Tuning a nanobody against a CHY-type domain protein

The surface this nanobody covers on its target, a CHY-type domain-containing protein from Chloroflexota, is a patchwork. A loop offers hydrophobic side chains and exposed backbone, helices add leucines and a tryptophan, and several lysines and arginines supply positive charge.

Target sequence: MRATCQYRKRLSRCHRAAIAACVFCGRTFCPEHGLHYDDESDVCLREVCQAKRQDLVAHLAWRQAAIERSNRGFCGIPECDGERWGQCSKCHALFCERHLHDSEEKVRQGFAVFTRPASMCDHCLARNKLWSRR

Starting nanobody: QVQLQESGGGLVQPGGSLRLSCAASGSIDDIINMGWYRQVPGKERELVATINDDGETYFADSARGRFTISRGNAKNTVYLQMNNLKPEDTAVYYCWSMDPYDIPLPTWGQGTQVTVSS

In silico complex, binder last:
């Protein structure tokens, strides 16, 4: 007994056997309605989920470059000559004060969950619009 | 920077029940999806159940009606209640989670063995 593909187009559904669940939305899909990537992530063909996949790939490349710049003494933002001020809690590169903004994060240690002050760079803040879509 | 720890596996007789737990630690604020896959040796991992950030749940057909998935209030813990267990449910059960910032792949736990046998 196997899961069925939950891909929908308008009011119709796919009835094929599902092989995976989308990492972003959780819906199950058959081989025709999603992709398995080399990094072992499974993503359905919904436009928002494919956009999230593309953003994630771009973010990883950006993060690598931003960390390399900040390790060399620069703000992680390309072509910024600003003095490094603090660390983005999401990408972990260092940025000048102009490119780093106050935020909050939840952290779990053992049984405790608590909220602490954090900082986010412009790049990581900009990603929130896409990642809030369903 | 998320780590997953499964618990609750074990040996149970057919018809019995188990409750699996998966706890995420570290930077948990951005976890958007969690769920369970299972794997029988020599076979690929197969879907069991998922729960997303809105609380929507999805199940493999073999789990529907017998299993339920739920999430703790802080979105950092997921539970899999397994009822009316059958020998075919014997597998290593893996928790997974997805977060868009630090770990581009699903994060997998180390797995917990469930054995259903007389």
């Amino acid at each position: 007994m196997r899961a069925t593909c939950q891909y929908r187009k308008r009011l119709s559904r796919c009835h094929r056997a599902a092989i995976a669940a989308c990492v972003f939305c959780g819906r199950t899909f058959c081989p025709e309605h999603g992709l398995h990537y080399d990094d072992e992530s499974d993503v359905c063909l919904r436009e928002v989920c494919q956009a999230k996949r593309q953003d994630l790939v771009a973010h990883l490349a950006w993060r690598q470059a931003a960390i390399e710049r900040s390790n060399r003494g620069f703000c992680g933002i390309p072509e910024c000559d600003g003095e490094r001020w603090g660390q983005c809690s999401k990408c972990h590169a260092l940025f000048c004060e102009r490119h780093l903004h106050d935020s909050e994060e939840k952290v779990r240690q053992g049984f405790a969950v608590f909220t602490r002050p954090a900082s986010m760079c412009d790049h990581c803040l900009a990603r929130n619009k896409l990642w809030s879509r369903r | 920077q998320v780590q997953l720890q499964e618990s609750g596996g074990g040996l149970v007789q057919p018809g019995g029940s188990l409750r699996l737990s998966c706890a995420a630690s570290g930077s948990i604020d951005d976890i958007i999806n969690m769920g369970w896959y299972r794997q029988v040796p020599g076979k690929e991992r197969e879907l069991v159940a998922t729960i997303n950030d809105d609380g929507e749940t999805y199940f493999a057909d073999s789990a529907r009606g017998r299993f339920t998935i739920s999430r703790g209030n802080a979105k950092n813990t997921v539970y899999l209640q397994m009822n009316n267990l059958k020998p075919e449910d014997t597998a290593v059960y893996y928790c997974w989670s997805m977060d868009p910032y630090d770990i581009p792949l699903p994060t997998w736990g180390q797995g917990t063995q469930v054995t259903v046998s007389s």

Residues are numbered sequentially along each chain, without an antibody numbering scheme. At the start, all three of the binder's recognition loops, CDR1 to CDR3, touch the target stretch from Cys22 to Arg27. CDR1 also reaches the target strand carrying Lys106 and Arg108, while CDR3 meets the helices.

All structures and effects here are computational predictions, and none has been confirmed by experiment. Each variant changes binder residues in the working design, meaning the best design so far.

1. What happens when CDR3 takes both Asp102 to Glu and Pro106 to Leu? Result: the modelled interaction gets stronger, and this becomes the working design. Glu102 gives up the aspartate's bonds to target Arg63 and His92, while Leu106 keeps contact with target Val23 but not Ser41. Elsewhere, binder Asp61, Met98 and Leu105 gain contacts with target Ala3, Trp131 and Phe24, respectively. These gains may outweigh the losses, though neither change can be credited alone.

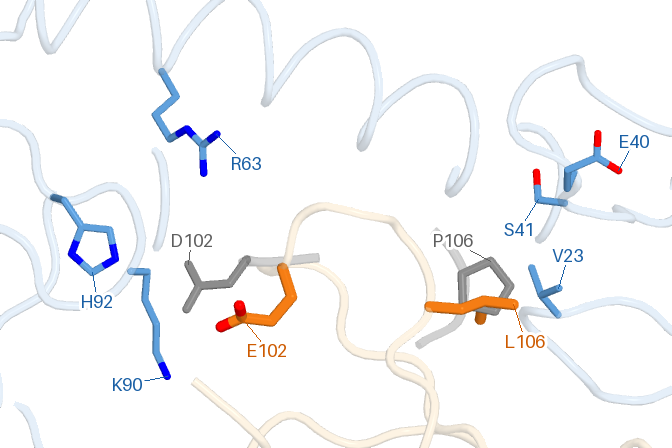
Asp102 to Glu and Pro106 to Leu, with old side chains in gray, new ones in orange, and target residues including Val23, Arg63 and His92 in blue. The close-ups each come from a single predicted structure, whose polar contacts are dashed; only those that persist from model to model count as bonds in the text.

2. How does CDR1 respond to Ile28 to Trp with Asp29 to Arg? Result: the variant underperforms in silico. Both original residues hydrogen-bond to the backbone of target Lys106. Trp28 rests only against target Arg108, and Arg29 pairs with target Glu105 but lies near the like charges of Lys90 and Arg116. The binder shifts, and its Gly26 loses a backbone bond to target Arg108, suggesting a loosened hold on this strand.

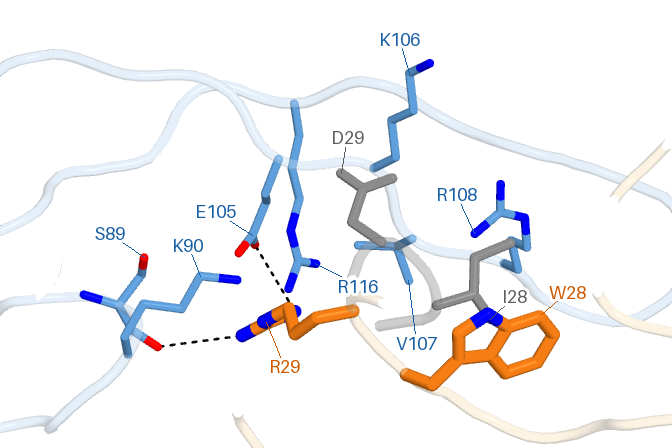
Ile28 to Trp and Asp29 to Arg, with target Lys90, Glu105, Lys106 and Arg108.

3. What about Tyr58 to His in CDR2, together with Tyr101 to Lys in CDR3? Result: this variant is predicted to bind far more weakly. Tyr58 lies against target Gln6, Gly26 and Arg27, while Tyr101 touches target Lys90 and Cys124 and hydrogen-bonds to Asn128. The variant cannot be placed reliably, so its contacts are unknown. Repulsion between the new lysine and target Lys90 is one possible cause.

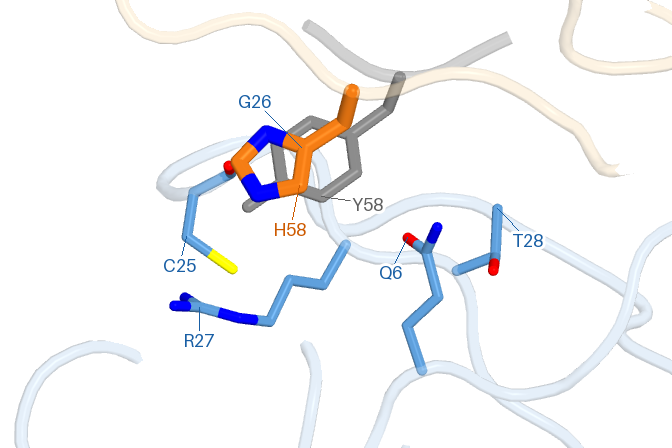
The site of Tyr58 to His, with target Gln6, Gly26 and Arg27.

4. What does Asp29 to Gly do in CDR1? Result: it is expected to hurt. The aspartate leans on target Lys106 and hydrogen-bonds to its backbone, whereas glycine, lacking a side chain, only grazes it. Binder Leu105 also loses contact with target Phe24. The aspartate probably helps fasten CDR1 to the strand.

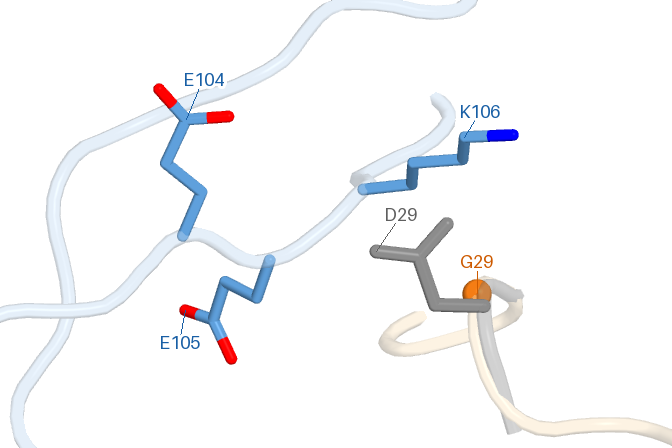
Asp29 to Gly beside target Glu104, Glu105 and Lys106.

5. How does Ile32 to Tyr, also in CDR1, fare? Result: the modelled interaction gets weaker. Tyrosine keeps the isoleucine's contact with target Trp131 and adds hydrogen bonds to that residue's backbone and to target Lys52. At target Arg63, packing from binder Ile103 gives way to a backbone bond from binder Tyr101. These contacts do not readily explain the decline.

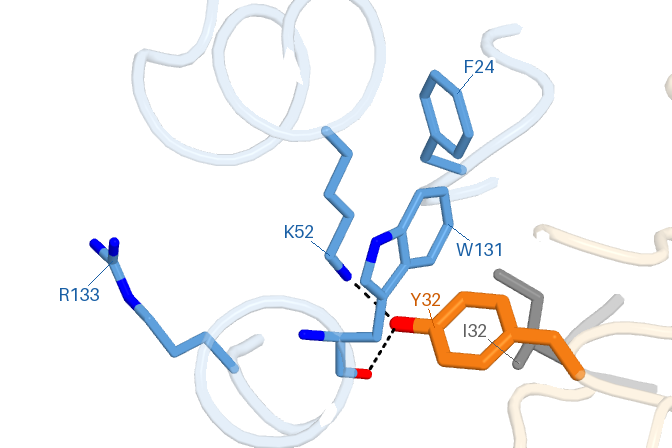
Ile32 to Tyr with target Phe24, Lys52 and Trp131.

6. What follows from Asp30 to Asn in CDR1 and Phe59 to Ser in CDR2? Result: the pair is predicted to be strongly deleterious. Neutral asparagine cannot keep the aspartate's salt bridge to target Lys90. Phe59 only brushes target Ala3 and serine makes no lasting contact, but nearby binder Tyr58 and Asp61 also lose contacts. Either the missing charge or an unsettled CDR2 could be responsible.

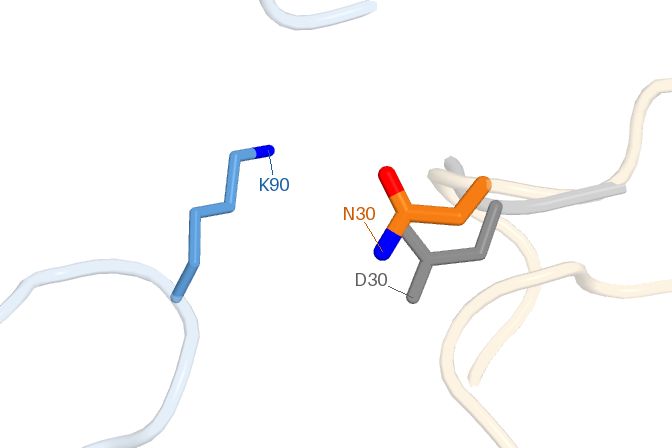
Asp30 to Asn near target Lys90, with the old binder overlaid on the new pose.

7. What if CDR2 takes Asp54 to Gln and Tyr58 to Lys? Result: the variant underperforms by a wide margin in silico. The changes remove the charge that pairs with target Arg134 and swap the ring beside target Arg27 for a positive side chain. Both seem ill suited to a surface bearing arginines, but there is no dependable structure to check this against.

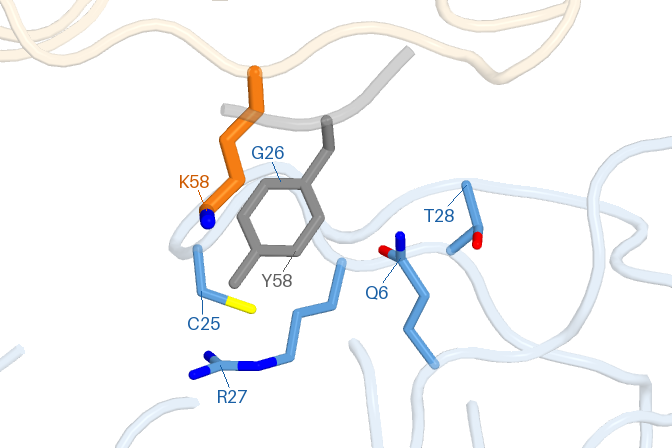
The site of Tyr58 to Lys, with target Gln6, Gly26 and Arg27.

8. How do Asp54 to Thr in CDR2 and Tyr101 to Arg in CDR3 perform together? Result: they are expected to hurt badly. Threonine cannot form the salt bridge to target Arg134, and arginine brings positive charge to a position that touches target Lys90. The binding arrangement is too uncertain to show new contacts, and the two effects cannot be separated.

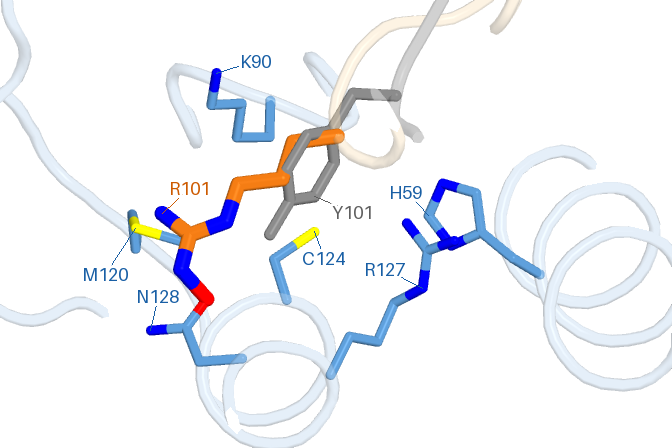
The site of Tyr101 to Arg, with target Lys90, Cys124, Arg127 and Asn128.

9. What comes of Tyr101 to Trp and Ile103 to Glu in CDR3? Result: the variant is predicted to bind more weakly. Tryptophan still meets target Lys90 and Cys124 and adds Arg127, but loses the hydrogen bond to Asn128. Glu103 touches target Leu60 but no longer Arg63, and binder Ile28, Tyr58 and Asp61 shed contacts too. The cost may be spread across these sites.

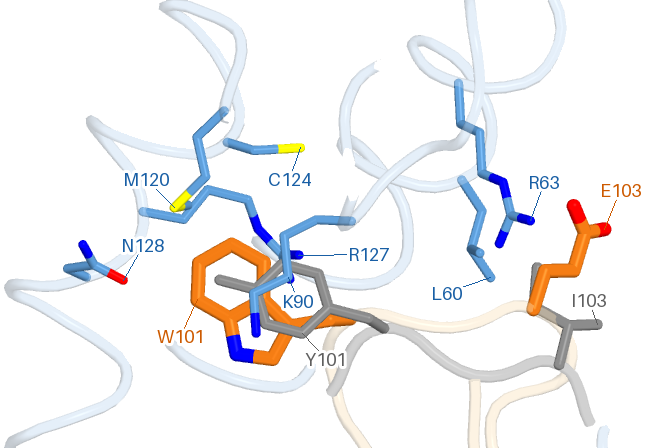
Tyr101 to Trp and Ile103 to Glu, with target Leu60, Arg63, Lys90 and Asn128.

10. What is the effect of Pro100 to Phe in CDR3? Result: the modelled interaction gets much weaker. Proline sits against target Trp131, and its backbone hydrogen-bonds to target Arg127. No trustworthy arrangement emerges with phenylalanine. Proline restricts backbone motion, so it may hold the loop in shape, or the larger ring may simply not fit.

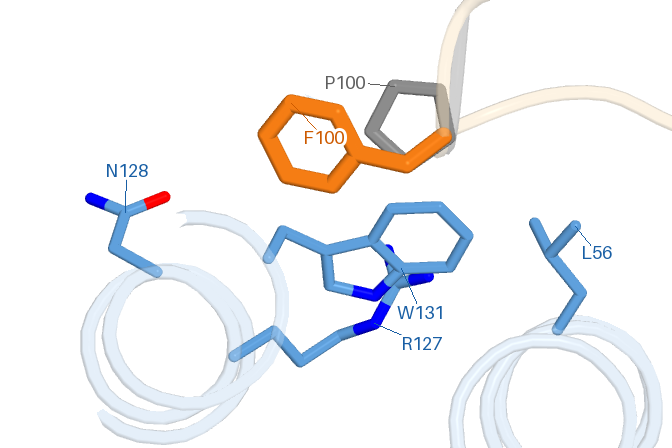
The site of Pro100 to Phe, with target Arg127, Asn128 and Trp131.

11. Where does Ile28 to Gln in CDR1 lead? Result: it is predicted to be deleterious. Isoleucine nestles against target Lys106 and Arg108 and pairs backbone to backbone with Lys106. Glutamine keeps no stable contact, and binder Gly26 loses its bond to target Arg108, although binder Glu56 gains a salt bridge to target Arg134. A compact hydrophobic residue probably suits the strand's long lysine and arginine carbon chains.

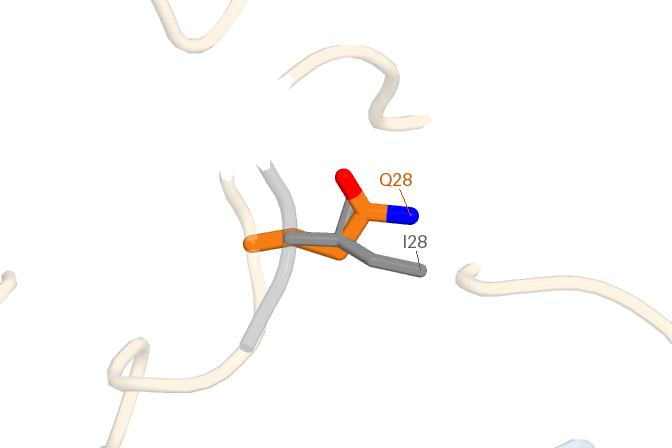
Ile28 to Gln, with the old binder overlaid on the new pose and no target residue near enough to draw.

12. What does Leu105 to Phe do in CDR3? Result: the variant is predicted to bind far more tightly and becomes the working design. Leucine touches target Phe24 and Leu56, whereas phenylalanine lies along Leu56, His59 and Leu60 of a target helix. Its broad ring plausibly covers that face better. Binder Met98 leaves target Trp131, but binder Asn33 gains contacts with target Cys22 and Val23, and binder Arg45 forms a salt bridge with target Glu40.

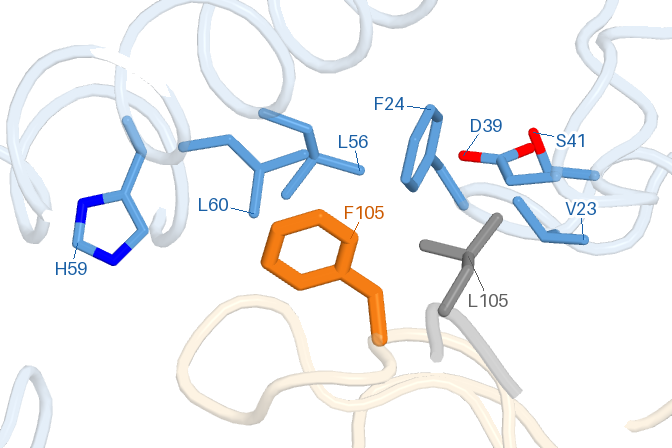
Leu105 to Phe with target Phe24, Leu56, His59 and Leu60.

13. How about Asn33 to Thr in CDR1? Result: it is expected to help, and it joins the working design. Both residues press against target Val23, but the hydrogen bonds move from the target backbone at Cys22 and Val23 to Val23 and Phe24. Threonine's short, branched side chain, with a hydroxyl and a methyl group, may better match this mix of polar backbone and hydrophobic surface.

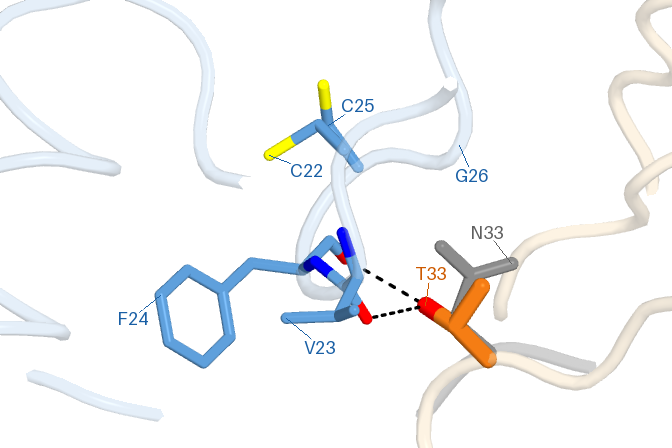
Asn33 to Thr beside target Cys22, Val23 and Phe24.

14. What happens with Ile32 to Val in CDR1? Result: it is predicted to be neutral, so isoleucine stays. Isoleucine rests on target Phe24 and Trp131, while the shorter valine only skims Val23 and Phe24. Binder Leu47 also loses contact with target Ala21. That packing appears to contribute little.

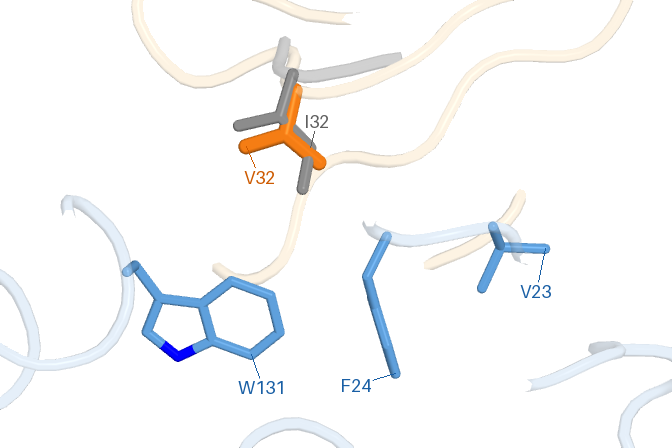
Ile32 to Val with target Val23, Phe24 and Trp131.

15. How does CDR2 take Thr50 to Asp? Result: much weaker binding is predicted. Threonine touches target Gly26 and hydrogen-bonds to its backbone. Aspartate instead pairs with target Arg134, and the binder shifts. Binder Asp53 and Asp54 gain salt bridges to target Arg108 and Lys106, but CDR1 loses its backbone bonds to those residues. The new charge pairs apparently cannot replace the original fit.

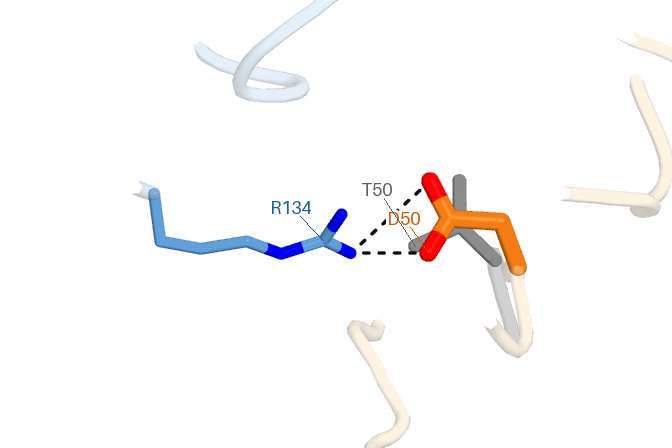
Thr50 to Asp near target Arg134, with the old binder overlaid on the new pose.

16. What does Tyr101 to His do by itself in CDR3? Result: it is predicted to be strongly deleterious. Histidine still touches target Lys90 but loses the tyrosine's hydrogen bonds to target Asn128, and the salt bridge from binder Arg45 to target Glu40 disappears. Tryptophan also misses Asn128, which suggests that tyrosine's reach and hydroxyl matter beyond simply having a ring.

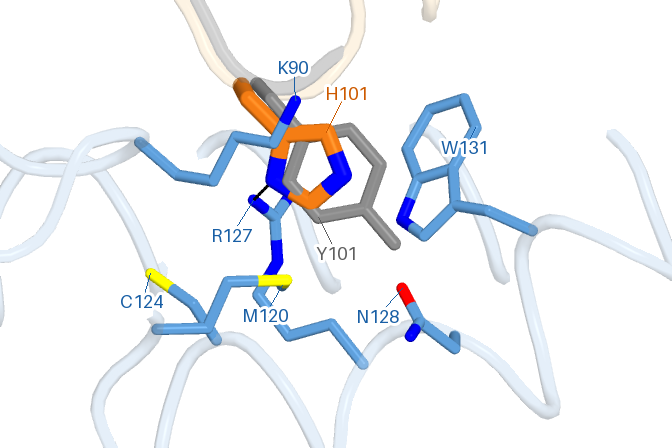
Tyr101 to His with target Lys90, Cys124 and Asn128.

17. What do Asp53 to Glu and Tyr58 to Phe do in CDR2? Result: the modelled interaction is about the same, and neither change is kept. Phenylalanine preserves the contacts with target Gln6, Gly26 and Arg27, hinting that this hydroxyl is dispensable. Glu53 forms a salt bridge to target Arg134, which Asp53 hardly reaches, while binder Asp54 loses its packing there, possibly an even trade.

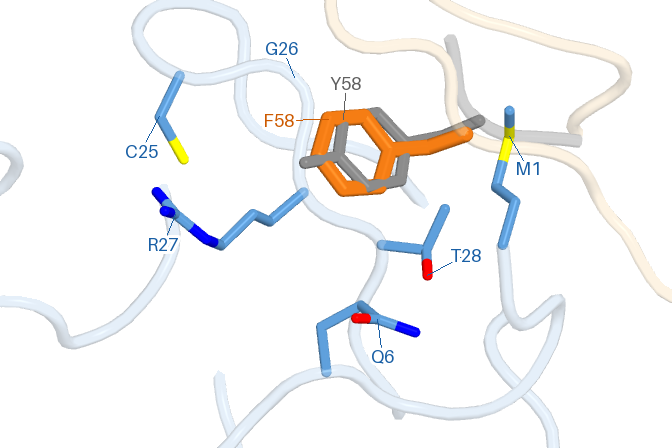
Tyr58 to Phe with target Gln6, Gly26 and Arg27.

The best design overall is variant 13, which carries Asn33 to Thr, Asp102 to Glu, Leu105 to Phe and Pro106 to Leu. It far outperforms the starting nanobody in silico.

Final sequence: QVQLQESGGGLVQPGGSLRLSCAASGSIDDIITMGWYRQVPGKERELVATINDDGETYFADSARGRFTISRGNAKNTVYLQMNNLKPEDTAVYYCWSMDPYEIPFLTWGQGTQVTVSS

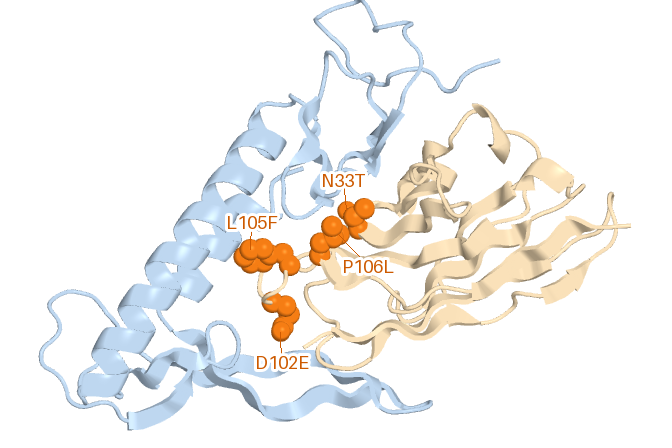
The final complex, with the target in pale blue, the binder in pale orange and the side chains that differ from the start as orange spheres.

So what does this target want from a binder? The predictions favor phenylalanine at binder position 105 against the target's Leu56 to Leu60 helix, and threonines at binder positions 33 and 50 to hydrogen-bond with the target backbone from Val23 to Gly26. They also favor keeping binder Pro100 against target Trp131, and binder Tyr101 between target Lys90 and Asn128.

In CDR1, they favor hydrophobic Ile28 and hydrogen-bonding Asp29 along the target's Lys106 to Arg108 strand. Acidic residues at binder positions 30 and 54, facing target Lys90 and Arg134, and tyrosine or phenylalanine at binder position 58 also look worth keeping, though that evidence comes only from paired changes.

The predictions argue against bulky rings at binder positions 32 and 100 and, less certainly, against positive charge at 29, 58 and 101. They also discourage trading CDR1's backbone hydrogen bonds for new salt bridges: every variant that makes this exchange is predicted to bind more weakly.